# Mutating a nanobody against a DUF6894 domain-containing protein

The target is a DUF6894 domain-containing protein from Sphingomonadaceae: MPRYYFHVEDGQSYTDLQGTELDDLQAARRQAVRFAGSLLADQPEQFWGAGEWTMNVADEEGRTLFTLSFHASGPAEESKVGDTAHSR

Here is our starting nanobody, numbered sequentially along its chain: QVQLVESGGGLVQAGGSLRLSCAASGSITIFIGMGWYRQAPGKQRELVAAIRLSGKINYADSVKGRFTLSRDNAKNTVYLQMNSLKPEDTAVYYCNVDTPGEYWGQGTQVTVSS

Backbone model:
Amino acid sequence: MPRYYFHVEDGQSYTDLQGTELDDLQAARRQAVRFAGSLLADQPEQFWGAGEWTMNVADEEGRTLFTLSFHASGPAEESKVGDTAHSR
Amino acid sequence: QVQLVESGGGLVQAGGSLRLSCAASGSITIFIGMGWYRQAPGKQRELVAAIRLSGKINYADSVKGRFTLSRDNAKNTVYLQMNSLKPEDTAVYYCNVDTPGEYWGQGTQVTVSS
Repeated sequence: MPRYYFHVEDGQSYTDLQGTELDDLQAARRQAVRFAGSLLADQPEQFWGAGEWTMNVADEEGRTLFTLSFHASGPAEESKVGDTAHSR
Repeated sequence: QVQLVESGGGLVQAGGSLRLSCAASGSITIFIGMGWYRQAPGKQRELVAAIRLSGKINYADSVKGRFTLSRDNAKNTVYLQMNSLKPEDTAVYYCNVDTPGEYWGQGTQVTVSS
């Protein structure tokens, strides 16, 4: 079975050194979504600190097969009073 | 592949204590959860305790206050301290590491006599 490596960046780097044997690329895609969803749900505050969350799924040769990204867009968070949400 | 080695099970009288340990081979840097499940004869496997990557620990209601899960990150080892054991705690206890692959130990028998 092919081995897939699930690397995560969420303000910290988590390099998957062990990898996981899965049947095929479709299996890797399904597990990537399940794994990403679970990690995001566990640490929602971590996401807002970094502002972006990515998972890079690679093969045994280190080639990227696909990337999942989760990010927020919209008005910037402010520490002071301001009207940046009204910006032109 | 990750291999899980469990130890610490056995026979104990009600009110007694046991400590289970589970050592994982390889490098586990990312996971959904690490911990313990149990299965009694004729029942479905149930969560006992698991630590999440965030450090949060989830316990089954039936073991709260009696069982304590801990983790030694340096050794990739999780421990389950079981105090005030009851006959209903009798089960096979399985170590579990939930990653994109799902890993289970072979199970260790815990028997609590009345």

All structures and binding effects here are model predictions, so experiments might tell a different story.

1. We begin with Leu53 to Gln in CDR2, where the leucine rests against target Tyr14. After this mutation, the predicted affinity is higher. The glutamine lies against target Leu39 instead, while binder Thr29 loses a hydrogen bond to the backbone of target Thr15. Perhaps a polar side chain suits this spot, though the contacts don't settle it. This becomes the running best.

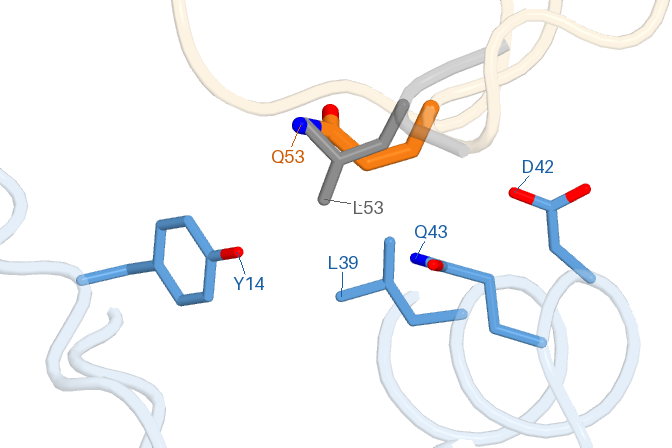
Leu53 to Gln near target Tyr14 and Leu39, with the old side chain gray, the new one orange and target residues blue. In every panel, a dashed line is a polar contact in that particular model; some don't hold up in repeat predictions, and the text doesn't count them.

2. Next door is Arg52 to Lys. The arginine packs against target Asp42 and forms a salt bridge with it. If you make this mutation, predicted binding stays about where it was. Lysine keeps the packing without the bridge, suggesting that this bridge adds little. We keep arginine.

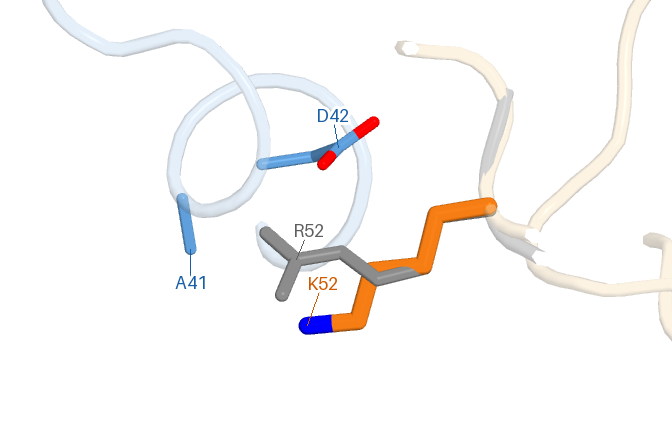
Arg52 to Lys beside target Ala41 and Asp42.

3. Now take Ile30 to Leu in CDR1 with Lys56 to Arg in CDR2. Ile30 touches target Val8, Tyr14, Phe35 and Leu39; Lys56 has no steady partner. With both in place, the binder is predicted to outperform the running best. Leucine keeps all but Leu39, arginine forms a salt bridge with target Asp42, and binder Ser27 gains a backbone hydrogen bond to target Gln18. The charge pairing plausibly helps, but we can't divide the credit. Both mutations carry forward.

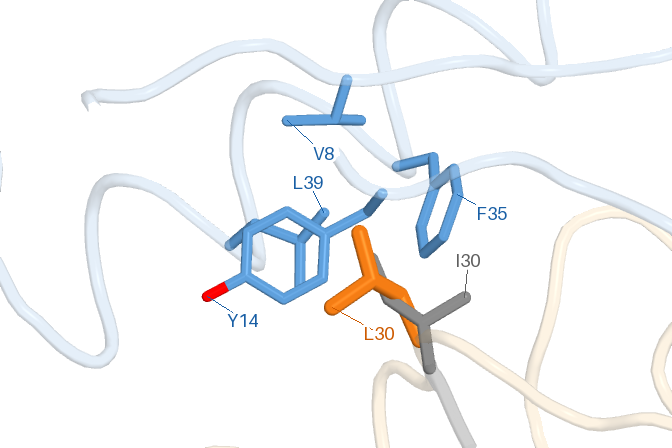
Ile30 to Leu among target Val8, Tyr14, Phe35 and Leu39.

4. Arg56 to Tyr replaces the residue bridging to target Asp42. This mutant's predicted affinity comes out behind the running best. Tyrosine finds no steady contact, and binder Ser27 loses its bond to target Gln18. A neutral ring presumably can't replace arginine's charge and reach, so Arg56 stays.

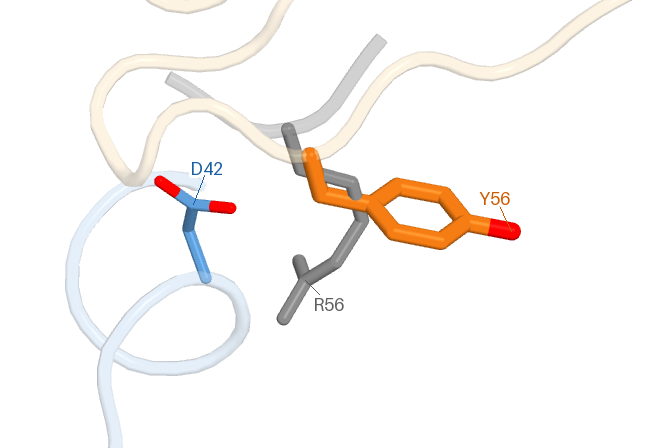
Arg56 to Tyr near target Asp42.

5. Over in CDR3 we have Gly101 to Asn, where the glycine just grazes target Thr20. The binding outlook is likely strongly negative. Asparagine also only grazes Thr20, and binder Val2 comes off target Gln18. That hardly explains so large a drop; the loop may need glycine's backbone freedom. We keep Gly101.

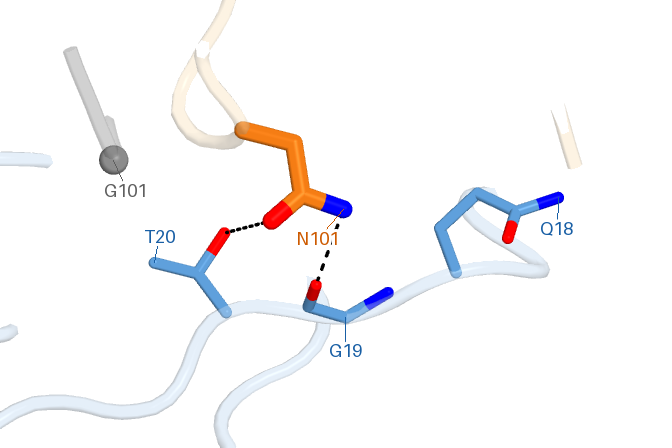
Gly101 to Asn near target Gln18, Gly19 and Thr20.

6. Consider Phe31 to Trp in CDR1 with Asp98 to Asn in CDR3. Phe31 brushes target Phe35 and Leu39, and Asp98 forms a salt bridge with target Arg34. After these mutations, the predicted affinity is much lower. Tryptophan brushes only Leu39, and asparagine has no steady partner. Binder Thr99 loses its backbone hydrogen bond to Arg34, though binder Pro100 gains one to target Gln31. Lost charge or added bulk could be responsible, and we keep neither mutation.

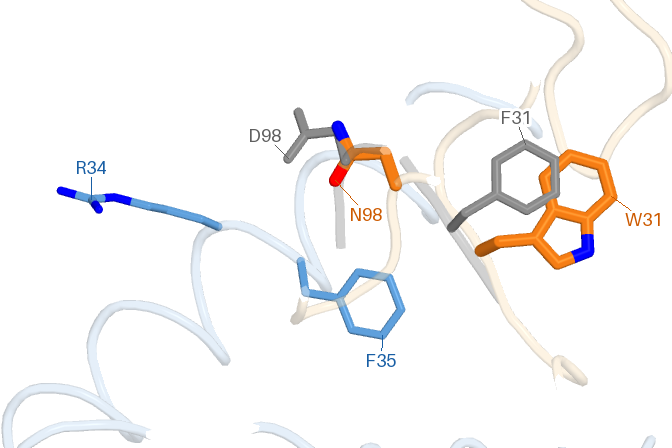
Phe31 to Trp and Asp98 to Asn near target Arg34 and Phe35.

7. Glu102 to His concerns another CDR3 residue that lies against target Arg34 and forms a salt bridge with it. Make this mutation, and predicted binding goes down. Histidine scarcely reaches Arg34. Binder Ile32 now touches that arginine, but the backbone bonds from binder Thr99 and Ser27 disappear. A looser hold on Arg34 is the likely cost, and Glu102 stays.

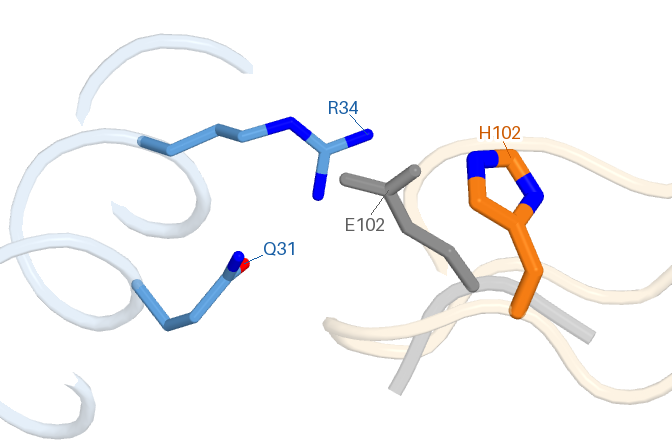
Glu102 to His near target Gln31 and Arg34.

8. Next comes Pro100 to Trp in CDR3. The proline nestles against target Phe6, Thr20, Gln31 and Phe35. With tryptophan in place, the binder is predicted to fall far short of the running best. The ring reaches further, to target Val8 and Met55, and binder Gln1 gains a backbone bond to target Gln18. But binder Val2 and Ser27 let go of Gln18, and binder Gln53 loses a backbone bond to target Asp42. The bulk probably shifts the whole binder, so we set it aside.

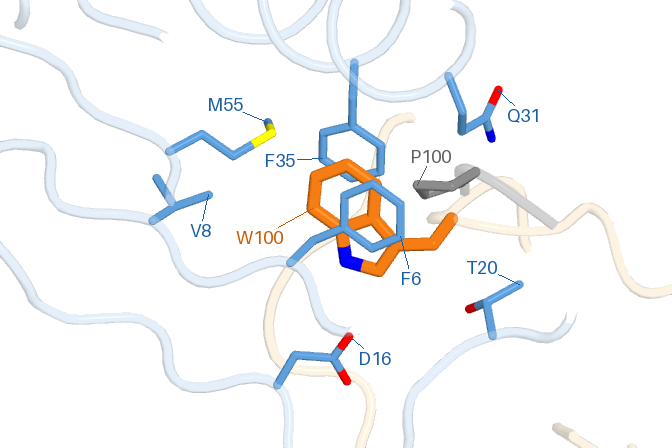
Pro100 to Trp among target Phe6, Val8, Thr20, Phe35 and Met55.

9. Back in CDR1, Ile32 to Tyr changes a residue resting on Phe35 and Ser38 of a target helix. This mutant's predicted affinity comes out far behind. No reliable binding pose emerges, so we have no new contacts to read. Tyrosine may simply be too large against the helix. We keep Ile32.

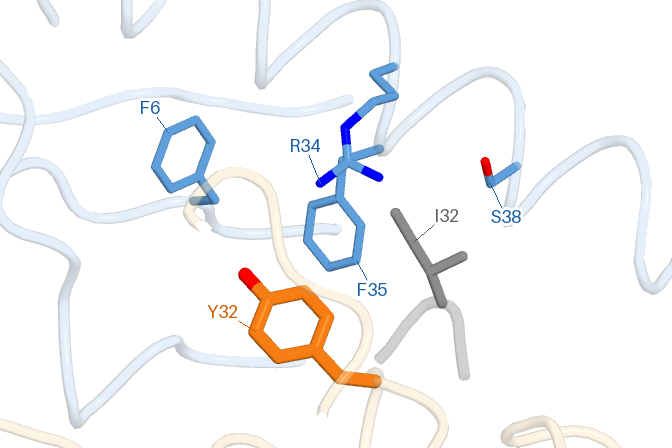
Ile32 to Tyr, laid onto the earlier design's pose, near target Arg34, Phe35 and Ser38.

10. Now Leu30 to Phe, in CDR1's contact with target Val8, Tyr14 and Phe35. The outlook for binding is likely strongly negative. Phenylalanine keeps those partners and adds target Leu39, while binder Val2 leaves target Gln18. Touching more isn't necessarily fitting better: the rigid ring may crowd this hydrophobic patch. Leucine stays.

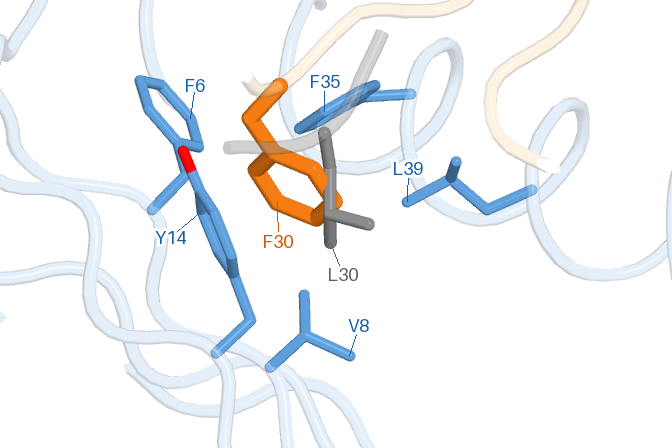
Leu30 to Phe among target Val8, Tyr14, Phe35 and Leu39.

11. Here we pair Leu30 to Ile, on that same patch, with Glu102 to Tyr, at the salt bridge to target Arg34. After both mutations, the predicted affinity is about the same. Isoleucine adds target Leu39, tyrosine packs against Arg34 and hydrogen-bonds to it, and a backbone bond to target Gln18 passes from binder Ser27 to Gln1. So position 102 may need good contact more than charge, although the two effects could be cancelling. The running best stands.

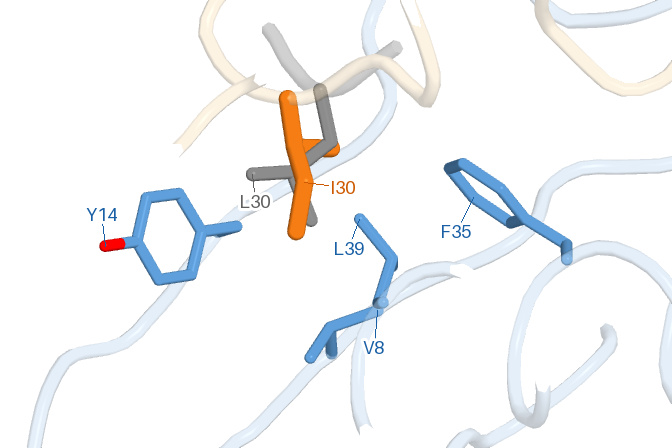
Leu30 to Ile among target Val8, Tyr14, Phe35 and Leu39.

12. Thr29 to Phe alters a CDR1 residue lying against target Tyr14. If you make this mutation, predicted binding drops sharply. Phenylalanine makes only glancing contact with Tyr14. The site probably suits a small side chain, and the ring lacks the hydroxyl that can bond to the nearby target backbone. We keep threonine.

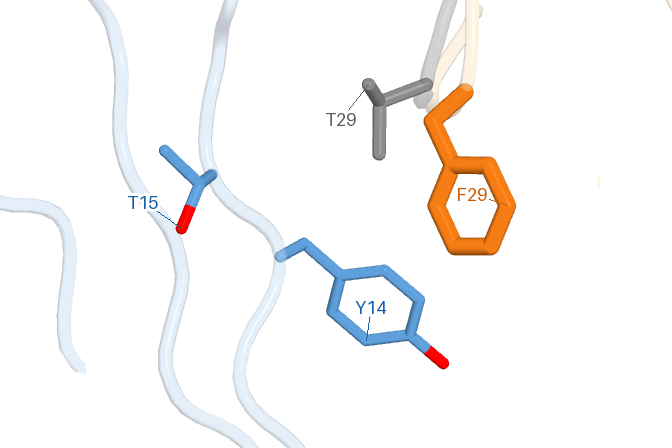
Thr29 to Phe beside target Tyr14 and Thr15.

13. We return to CDR3 for Pro100 to Ala, where proline touches target Phe6, Thr20, Gln31 and Phe35. With alanine in place, the binder is predicted to outperform the running best. Alanine keeps just the two phenylalanines, and binder Gln1 settles against target Glu21. Set beside the tryptophan result, this suggests a tight site where a small side chain lets the loop seat comfortably. This mutant becomes the running best.

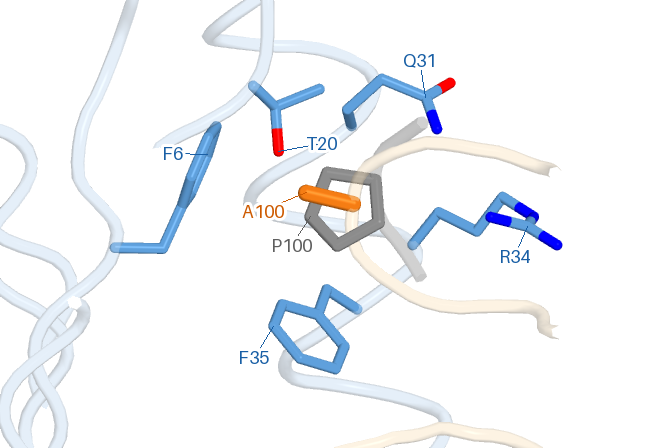
Pro100 to Ala near target Phe6, Thr20, Gln31 and Phe35.

14. Take Ile32 to Leu in CDR1 with Tyr103 to Pro in CDR3. Ile32 rests on target Phe35 and Ser38; Tyr103 skims target Gly19 and Thr20. The mutant's predicted affinity comes out far behind the running best. The model can't place it with confidence. Position 32 may need isoleucine's shape, or proline may distort CDR3, and we can't tell which. Neither carries forward.

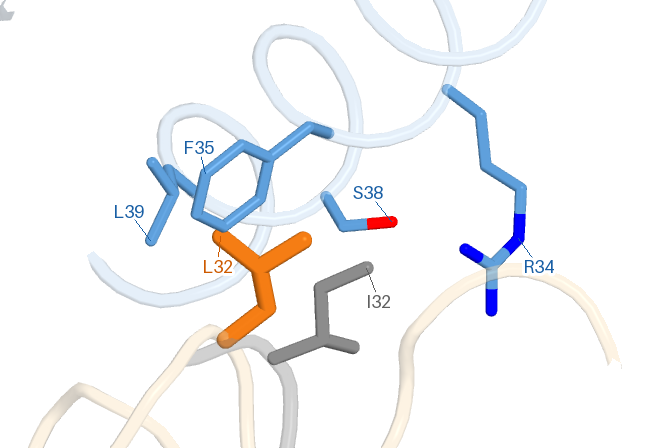
Ile32 to Leu, laid onto the earlier design's pose, near target Phe35 and Ser38.

15. Within CDR1, we combine Gly26 to Ile and Leu30 to Asn. Gly26 grazes target Gln18, while Leu30 touches target Val8, Tyr14 and Phe35. The binding outlook is likely strongly negative. Isoleucine packs against Gln18, but asparagine keeps only Phe35. Binder Ser27 loses its bond to Gln18, and binder Thr29 loses both Tyr14 and its hydrogen bond to the target's Thr15 backbone. A polar group on a greasy patch, the loss of a flexible glycine, or both may unseat the loop. We keep neither.

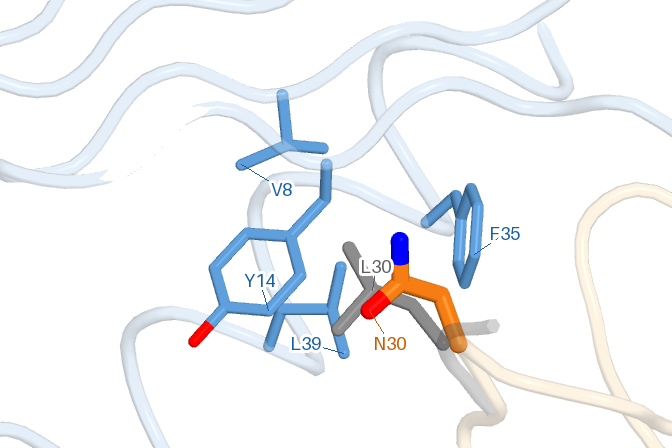
Leu30 to Asn near target Val8, Tyr14, Phe35 and Leu39.

16. We revisit Arg52 to Lys in CDR2, where the arginine now lies against target Asp42 without a salt bridge. After the mutation, the predicted affinity is essentially the same. Lysine makes the same contact, so either long, basic side chain seems to serve. Arginine stays.

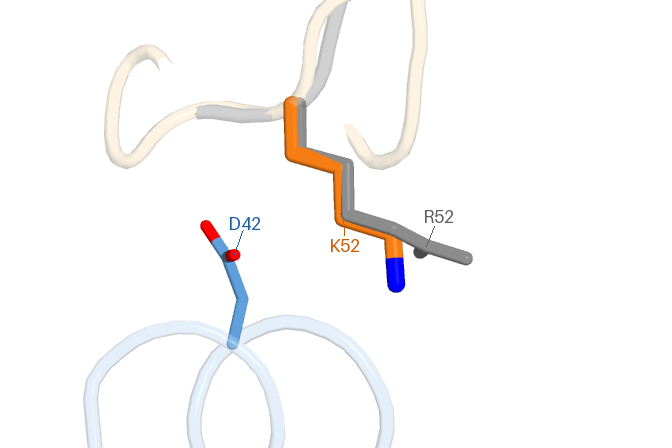
Arg52 to Lys beside target Asp42.

17. Ser54 to Ala changes a CDR2 residue that hydrogen-bonds to target Asp42 through both backbone and side chain, and touches target Gln43. If you make this mutation, predicted binding goes down. Alanine keeps Gln43 but loses both bonds, and binder Gln53 comes off target Leu39. The hydroxyl probably helps anchor this turn, so we keep serine.

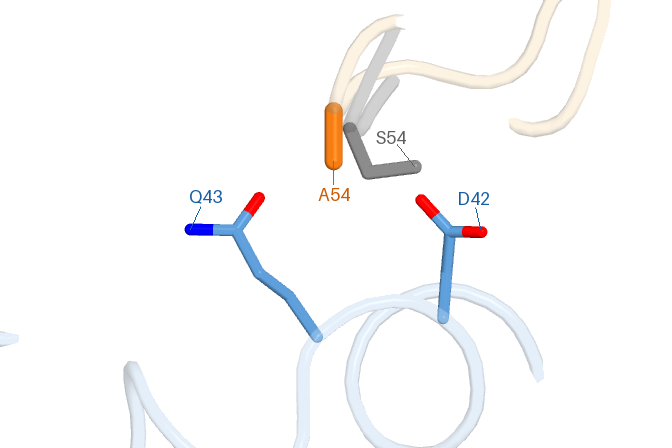
Ser54 to Ala beside target Asp42 and Gln43.

Our best design overall is mutant 13, carrying Ile30 to Leu, Leu53 to Gln, Lys56 to Arg and Pro100 to Ala. It has a confidently modelled interface and is predicted to bind far better than the starting nanobody.

Here is its sequence: QVQLVESGGGLVQAGGSLRLSCAASGSITLFIGMGWYRQAPGKQRELVAAIRQSGRINYADSVKGRFTLSRDNAKNTVYLQMNSLKPEDTAVYYCNVDTAGEYWGQGTQVTVSS

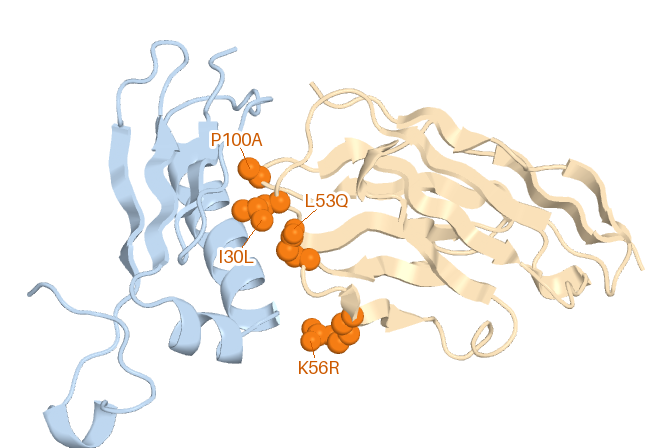
The final complex, with the target pale blue, the binder pale orange and side chains that differ from the start as orange spheres.

So what does this target want? On its hydrophobic surface around Phe6, Val8, Tyr14 and Phe35, the predictions favor modest aliphatic side chains: leucine or isoleucine at binder position 30, isoleucine at 32 and alanine at 100. Alongside, they favor binder Thr29 against target Tyr14 and Thr15, and Gln53 against target Leu39.

Two charged target residues provide the polar anchors. At Asp42, the predictions favor binder Ser54 for hydrogen bonds and Arg56 for a salt bridge, with arginine or lysine at 52. At Arg34, they favor keeping binder Asp98, the backbone bond from Thr99, and glutamate or possibly tyrosine at 102.

They argue against aromatic rings at binder positions 29, 30, 32, 56 and 100, against asparagine in place of Gly101, and against loosening either anchor. Here a close fit appears to matter more than touching additional residues.